# Shaping a nanobody against a Hahella LuxR-type protein

The target is a protein from Hahella that contains a LuxR-type helix-turn-helix domain. The site considered here combines hydrophobic and polar helical surfaces with neighbouring loops, including a stretch near the end of the chain.

Target sequence, which may cover just one domain: MVTKGNDLPTVYRSAPAEDDLLPSLARLSGVPISIREAQTIGLWLCGLSAKESSQVLGLSPRTVETYRENIKNKFSITNKIKFFDLLIRNKLHIPLVLMGGSYITEYQSNHQDQPLQATG

Starting nanobody sequence: QVQLVESGGGLVQAGGSLRLSCAASGSISSIVLMGWYRQAPGKERELVAAITGGGIIAYADSVKGRFTISRDNAKNTVYLQMNSLKPEDTAVYYCNFLVRESEGGRSGIYSYWGKGTPVTVSS

Modelled complex:
């Protein structure tokens, strides 16, 4: 059988963690974190490249790279591994990964003819 | 082409345990995310647990401490160990793989779903 992706059950999942997530991220960073920045973090935790994330978010890859740098600066952390560890220790990785996975899934269901391009 | 085969669902009494498995067939270059979703009748599908290709694990609050996601990379298989089951865990459980594929000069990230495995928890 040759199938790429298949029909998905209907999903009406909003991103409810975003209401609690943004204030929690802001408390941790000490500055406001935008929804676009939170989405960027979630996709980053899921392992997407800047190019892949840009397709899901409707941004340029350069904009995503800028978001990633600005996010690290907001948390005063220059190392990705330490940043992810900070999120994990504070249990913020849970809603971020769930949000990121849901956004990727929704993107694929809406763009079945144009899959995300991997790096390379 | 990737196909997902789920197993392990069934009827169990409250407090019991089930172990779901989801095996991917076909060639997979790398895995971005493997997850378990569930959908109860008349309700929206929700993400229950996820594990990224880099090993980051996340659980929905409703299952944390009771469910454990794990993987066997050699078999491209993801598991969901469900302990201390409650009637509200009753749903059809679906696995989802987000995979990177490079085939025929095309590359991309593709989403694959299993057909679902019903889980019923009686009180």
């Amino acid at each position: 059988m040759v199938t790429k992706g298949n029909d998905l059950p209907t999903v009406y999942r909003s991103a409810p963690a975003e209401d609690d997530l943004l204030p929690s991220l802001a408390r941790l960073s000490g500055v406001p974190i935008s929804i676009r920045e939170a989405q960027t973090i979630g996709l980053w935790l899921c392992g997407l490249s800047a190019k892949e994330s840009s397709q899901v978010l409707g941004l340029s890859p350069r904009t995503v790279e800028t978001y990633r740098e600005n996010i690290k600066n907001k948390f005063s952390i220059t190392n990705k591994i330490k940043f992810f560890d900070l999120l994990i220790r504070n249990k913020l990785h849970i809603p971020l990964v769930l949000m990121g996975g849901s956004y990727i899934t929704e993107y694929q269901s809406n763009h079945q003819d144009q899959p995300l391009q991997a790096t390379g | 082409q990737v196909q997902l085969v789920e197993s392990g669902g069934g009827l169990v009494q409250a407090g019991g345990s089930l172990r779901l498995s989801c095996a991917a067939s076909g060639s997979i270059s790398s895995i971005v995310l493997m997850g378990w979703y569930r959908q109860a009748p008349g309700k929206e599908r929700e993400l229950v647990a996820a594990i990224t290709g880099g090993g980051i694990i996340a659980y929905a609050d409703s299952v944390k401490g009771r469910f454990t996601i794990s993987r066997d990379n050699a078999k491209n298989t993801v598991y969901l160990q469900m302990n201390s089951l409650k009637p509200e865990d009753t749903a059809v459980y679906y696995c989802n793989f987000l995979v990177r594929e490079s085939e025929g000069g095309r590359s991309g990230i593709y989403s694959y779903w299993g057909k679902g495995t019903p889980v019923t928890v009686s009180s």

Residues are numbered sequentially along each chain, without an antibody numbering scheme. All structures are computed, so every effect on binding is a prediction rather than a measurement.

## Arg100Asn and Tyr112Asn

The first variant puts asparagine at two positions in the binder's third antigen-binding loop, CDR3. The starting design has no reliable placement on the target, so neither original residue has assignable contacts. The modelled interaction gets weaker, and placement remains too uncertain to explain why.

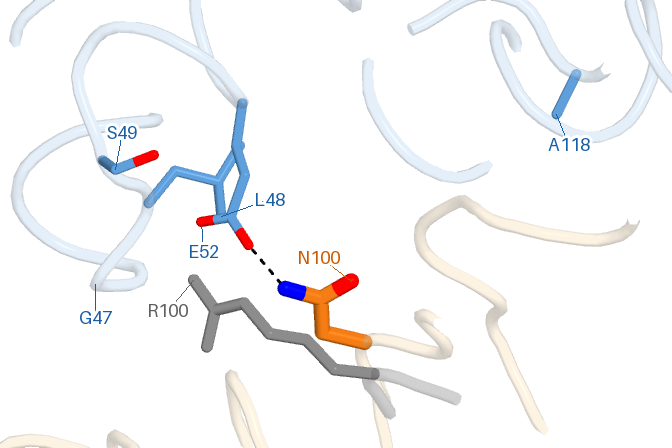
Binder Arg100Asn is shown with target Gly47, Glu52 and Ala118, with the old side chain gray, the new one orange and target residues blue. In every panel, a dashed line is a polar contact in that particular model; some don't hold up in repeat predictions, and the text doesn't count them.

## Thr52Asn and Glu103Asp

Again from the starting design, binder Thr52 in CDR2 becomes asparagine and Glu103 in CDR3 shortens to aspartate. Their original partners are unknown. The pair is predicted to be harmful, and no dependable complex emerges to suggest a cause.

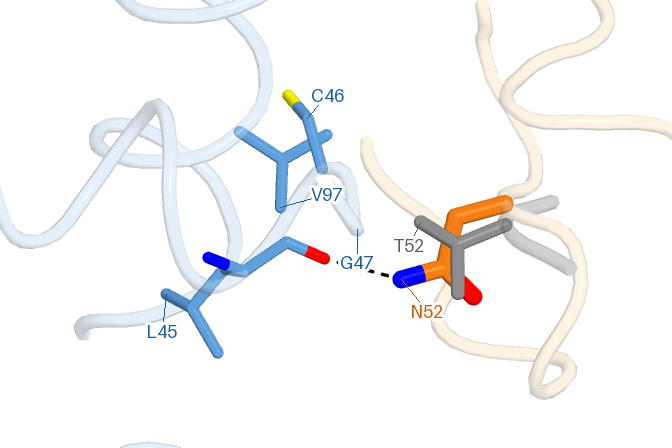
Binder Thr52Asn appears with target Leu45, Cys46, Gly47 and Val97.

## Arg106Lys

This CDR3 substitution keeps a positive charge at a position whose contacts are so far undefined. The modelled interaction gets stronger, and the variant becomes the best design so far. The nanobody now adopts a credible pose, although Lys106 makes no consistent contact with the target, so direct contacts do not explain the gain.

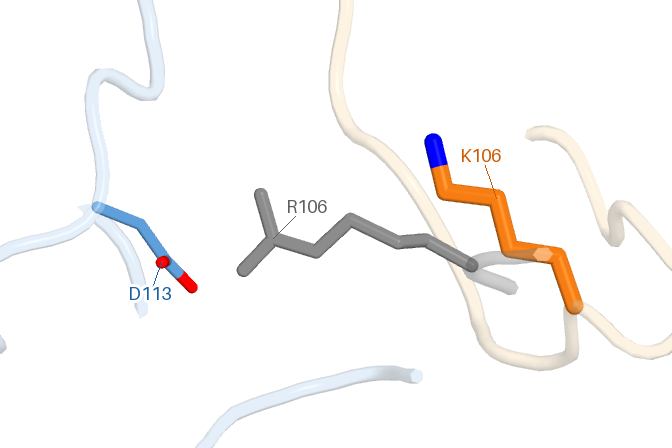
Binder Arg106Lys is shown with target Asp113.

## Val32Phe and Tyr112Asn

Binder Val32 in CDR1 grazes target Cys46 and Leu48, while binder Tyr112 has no regular target partner. Replacing them with phenylalanine and asparagine is predicted to be very harmful. The pose becomes uncertain. The added ring may not fit beside the target, but neither substitution is tested alone.

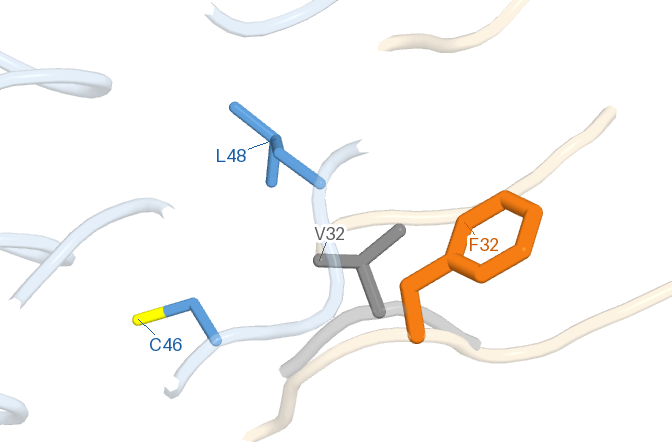
Binder Val32Phe is overlaid on the earlier pose with target Cys46 and Leu48.

## Ile109Leu

In CDR3, binder Ile109 rests against target Leu48 and Glu52, and its backbone hydrogen-bonds to target Gln108. With leucine here, the modelled interaction gets weaker. No reliable placement survives, which suggests that this version of the loop is sensitive to side-chain branching.

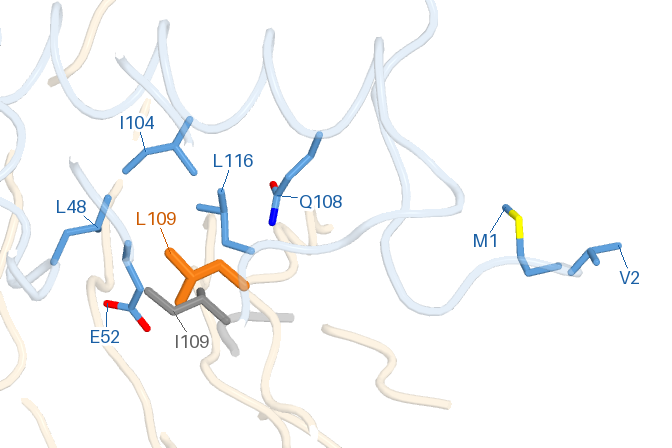
Binder Ile109Leu appears with target Leu48, Glu52, Gln108 and Leu116.

## Val32Met and Tyr110Met

Methionine replaces both binder Val32, which skims target Cys46 and Leu48, and CDR3 Tyr110, which brushes target Met1 and Gln108. The result is a much weaker modelled interaction. The pose is no longer defined, a loss that such light original contacts do not readily explain.

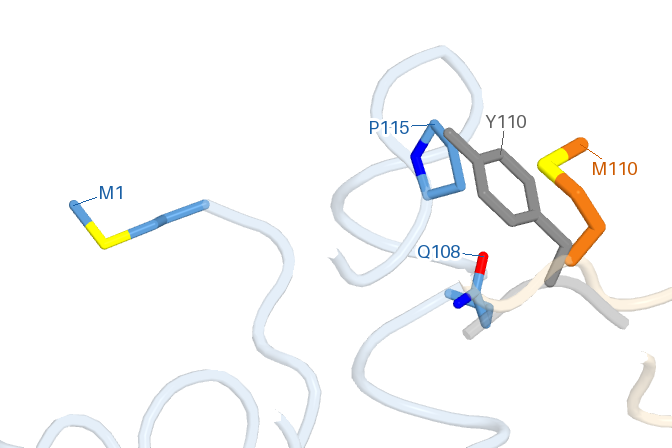
Binder Tyr110Met is shown with target Met1, Gln108 and Pro115.

## Gly108Phe

Binder Gly108 in CDR3 makes only a glancing contact with target Met1. Introducing phenylalanine is predicted to be harmful. The variant cannot be placed reliably, perhaps because the loop, as it sits in this design, offers the ring no suitable surface.

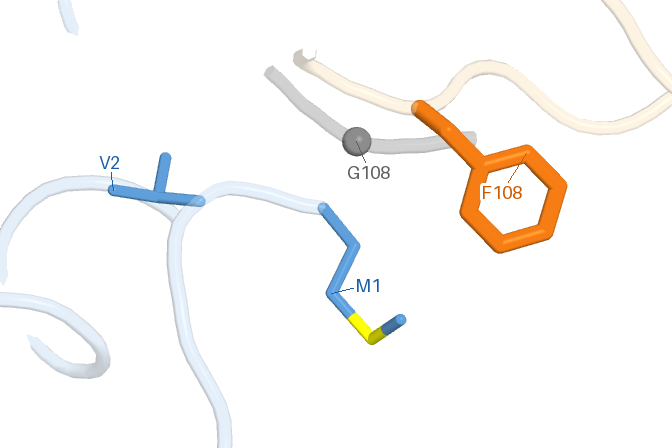
Binder Gly108Phe is overlaid on the earlier pose with target Met1 and Val2.

## Leu98Asn

At the base of CDR3, binder Leu98 lies against target Ile104. Exchanging it for polar asparagine strengthens the modelled interaction, and Asn98 is carried forward with Lys106. The new residue only grazes target Ile104 and Thr105, and the nanobody shifts on the target. The benefit may come from this repositioning, since local packing is reduced.

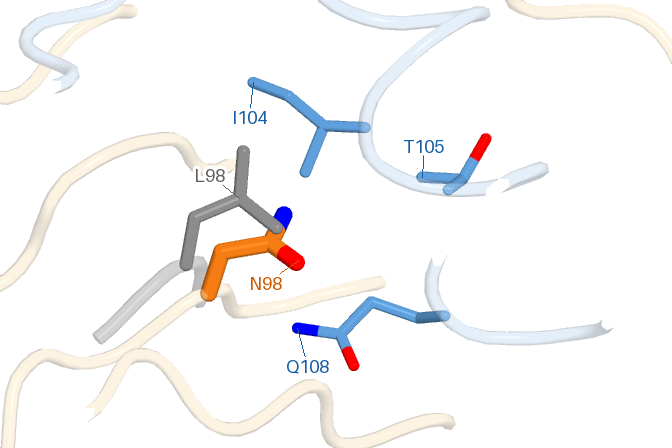
Binder Leu98Asn appears with target Ile104, Thr105 and Gln108.

## Ala58Tyr

Binder Ala58 in CDR2 nestles against a hydrophobic helical patch formed by target Ile94, Val97 and Leu98. Tyrosine here is predicted to be very harmful. The defined pose disappears, probably because a space suited to a methyl group cannot accept a phenol ring.

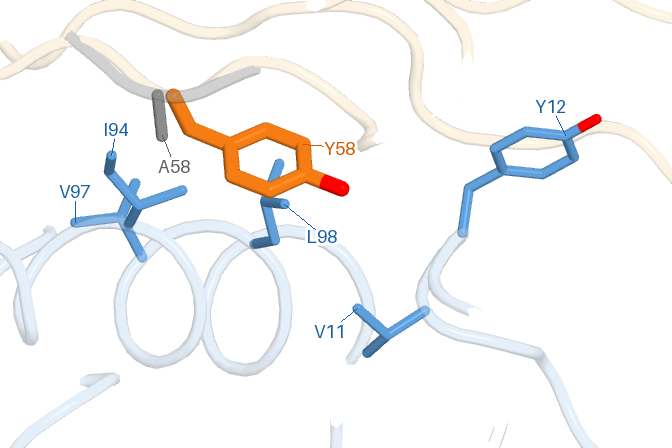
Binder Ala58Tyr is overlaid on the earlier pose with target Ile94, Val97 and Leu98.

## Arg100Tyr and Ile109Val

Binder Arg100 forms a salt bridge with target Glu52 and hydrogen-bonds to the backbone of target Gly47. Binder Ile109 contacts target Leu48 and Glu52, while its backbone bonds to target Gln108 and Leu116. With tyrosine and valine in their places, the modelled interaction gets much weaker. Placement becomes unreliable. Losing the charge pair is a plausible cause, though the smaller valine may contribute.

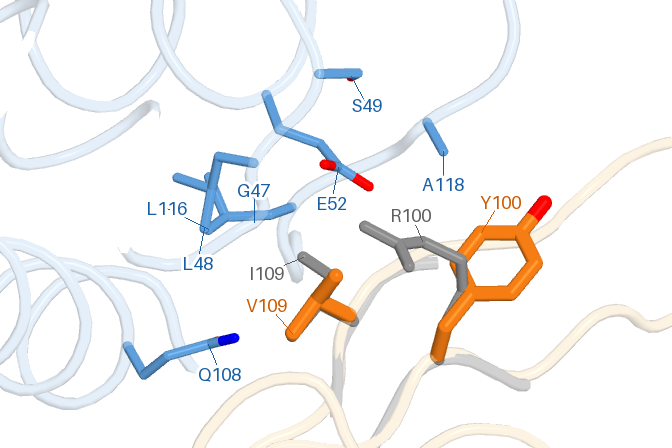
Binder Arg100Tyr and Ile109Val are overlaid on the earlier pose with target Gly47, Leu48, Glu52 and Leu116.

## Gly108Phe and Ile109Leu

These substitutions now come together in the design carrying Asn98. Here binder Gly108 skims target Leu116, Gln117 and Ala118, and Ile109 has the contacts just described. The modelled interaction gets much stronger, and both substitutions are kept.

Phe108 lies against target Pro115 and Gln117. Leu109 packs with target Leu48, Glu52 and Leu116, retaining the backbone bond to Leu116 but not to Gln108. Binder Arg100 gains contact with target Ala118, binder Tyr112 reaches target Lys4, and the backbone of binder Ser107 hydrogen-bonds to target Thr119. Binder Glu46 loses contact with target Tyr12.

Each substitution alone is predicted to be harmful in the earlier design. The shifted pose may have brought the target's terminal loop within reach of the ring, or the two changes may depend on each other.

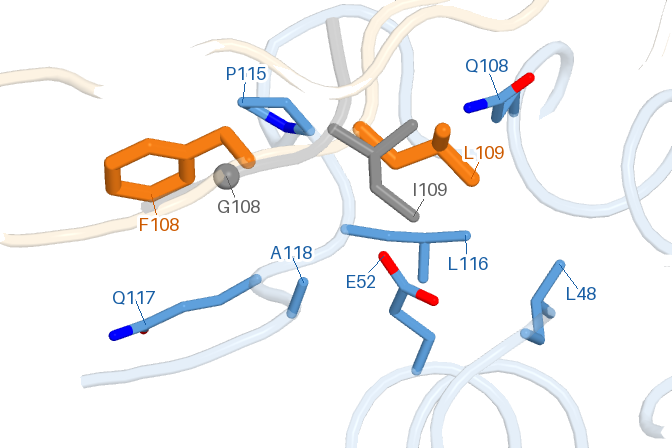
Binder Gly108Phe and Ile109Leu appear with target Leu48, Glu52, Pro115, Leu116 and Gln117.

## Leu109Arg

Arginine replaces binder Leu109, which sits among target Leu48, Glu52 and Leu116. The substitution is predicted to be very harmful. Arg109 keeps the Leu116 backbone bond and adds a salt bridge to target Glu52 and a hydrogen bond to target Gly47. However, binder Arg45 loses target Val11, and binder Tyr110 and Tyr112 lose target Lys4. Arg100 already engages Glu52 and Gly47, so a second positive charge may crowd the site and unsettle the wider interface.

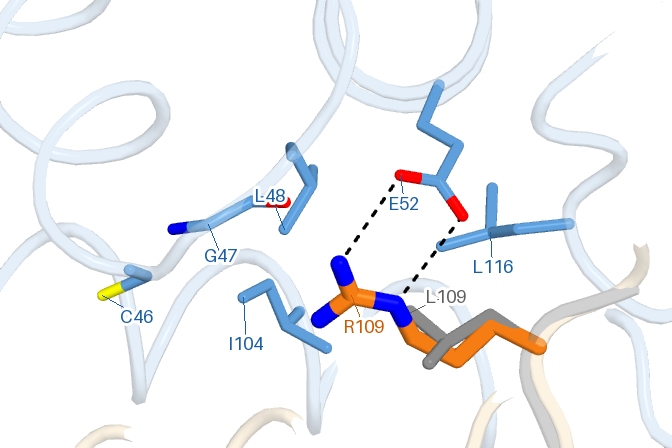
Binder Leu109Arg is shown with target Gly47, Leu48, Glu52 and Leu116.

## Arg100Gly

This substitution removes the binder side chain that links target Gly47, Glu52 and Ala118. The modelled interaction becomes far weaker, and the pose is left unresolved. Because the change is isolated, it supports an anchoring role for arginine, although glycine may also loosen the loop.

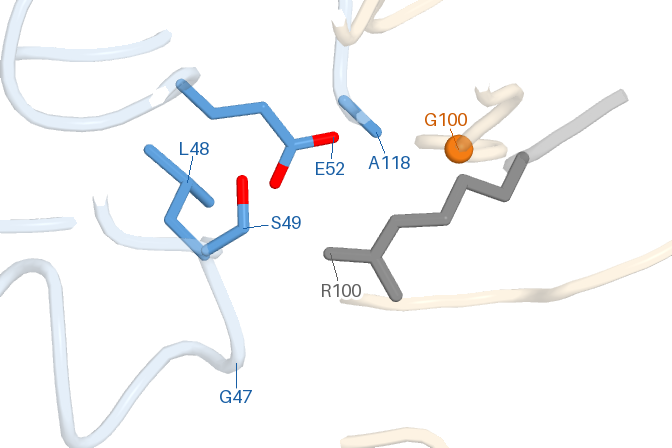
Binder Arg100Gly is overlaid on the earlier pose with target Gly47, Glu52 and Ala118.

## Ala50Leu and Tyr59Ser

In CDR2, binder Ala50 just reaches target Val97, and binder Tyr59 brushes target Ile94 and Leu98. Changing them to leucine and serine is predicted to be helpful, and both join the best design so far. Leu50 packs against target Val97 and Leu98, while Ser59 keeps the tyrosine's light contacts. Binder Tyr37 and Leu47 lose their contacts with target Gly101, as does binder Tyr110 with target Lys4. Fuller coverage of the hydrophobic patch may outweigh these losses, but the gain belongs to the pair.

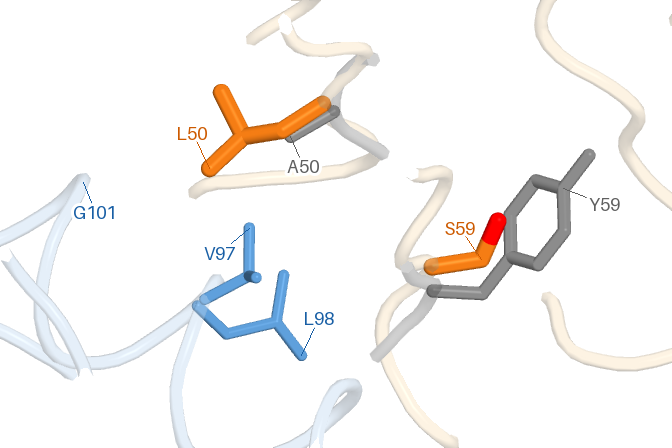
Binder Ala50Leu and Tyr59Ser appear with target Val97, Leu98 and Gly101.

## Arg100Asn and Leu109Pro

Binder Arg100 still engages target Gly47, Glu52 and Ala118. Binder Leu109 now packs with target Glu52 and Leu116, and its backbone bonds to target Gln108 and Leu116. Asparagine and proline at these positions greatly weaken the modelled interaction. No trustworthy pose remains. Either could be responsible, since asparagine has no charge and proline cannot donate a backbone hydrogen bond.

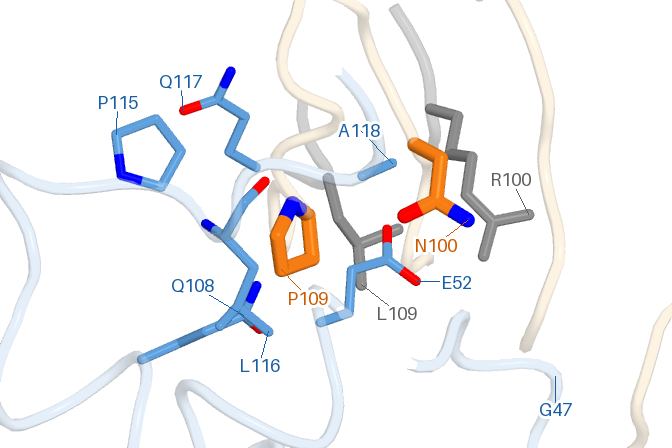
Binder Arg100Asn and Leu109Pro are overlaid on the earlier pose with target Gly47, Glu52, Gln108 and Leu116.

## Leu33Ile and Phe108Leu

Binder Leu33 in CDR1 contacts target Cys46, and binder Phe108 covers target Pro115 and Gln117. Isoleucine and leucine here are predicted to be harmless but bring no clear gain, so neither is adopted. Both retain the same partners, suggesting some tolerance for other hydrophobic shapes, although binder Ser107 loses its packing and a hydrogen bond with target Thr119, and binder Leu109 stops packing against target Glu52.

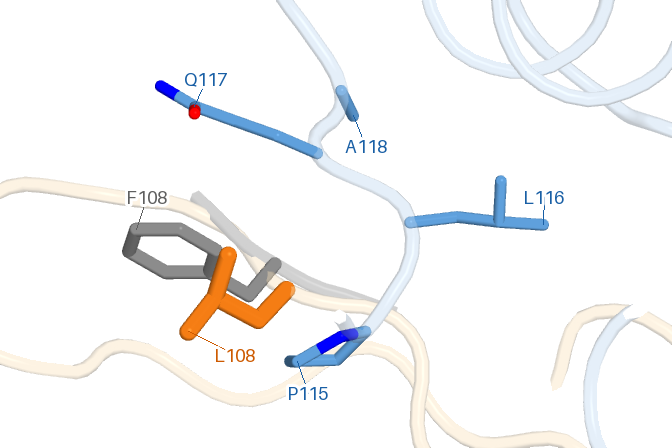
Binder Phe108Leu is shown with target Pro115, Leu116, Gln117 and Ala118.

## What the target wants from a binder

The best design overall carries Ala50Leu, Tyr59Ser, Leu98Asn, Arg106Lys, Gly108Phe and Ile109Leu. Its modelled interaction is much stronger than that of the starting nanobody, and its interface is confidently predicted.

Final sequence: QVQLVESGGGLVQAGGSLRLSCAASGSISSIVLMGWYRQAPGKERELVALITGGGIIASADSVKGRFTISRDNAKNTVYLQMNSLKPEDTAVYYCNFNVRESEGGKSFLYSYWGKGTPVTVSS

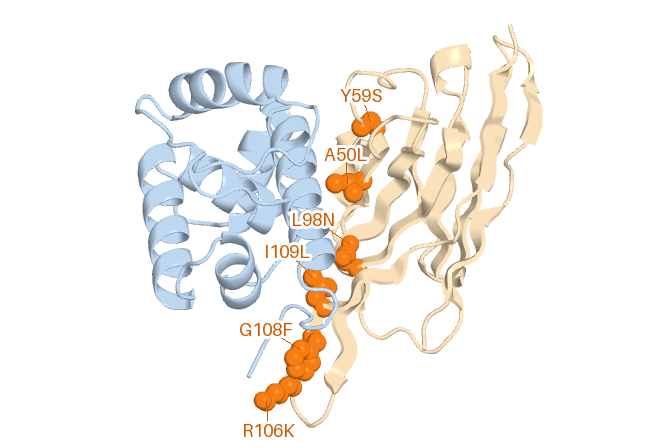
The final complex shows the target in pale blue and the binder in pale orange, with side chains that differ from the start as orange spheres.

The predictions favor arginine at binder position 100, paired with target Glu52 and the Gly47 backbone. They also favor a CDR3 that follows the target's terminal loop, with backbone hydrogen bonds from positions 107 and 109. Alongside Asn98 and Lys106, the preferred side chains are leucine at 109 and a sizeable hydrophobic residue at 108.

On the helical patch around target Val97 and Leu98, the models favor a small alanine at binder position 58 and leucine at 50, accompanied by serine at 59. Binder Leu33 and Thr52 cover target Cys46, binder Ile56 meets target Ile88 and His93, and binder Tyr37 and Ser111 hydrogen-bond to target Thr105 and Gln108, respectively.

The predictions disfavor replacing Arg100, placing a bulky ring at 58 or adding a second arginine at 109. Larger residues at 32 and proline at 109 also look unfavorable, though that evidence comes only from paired substitutions.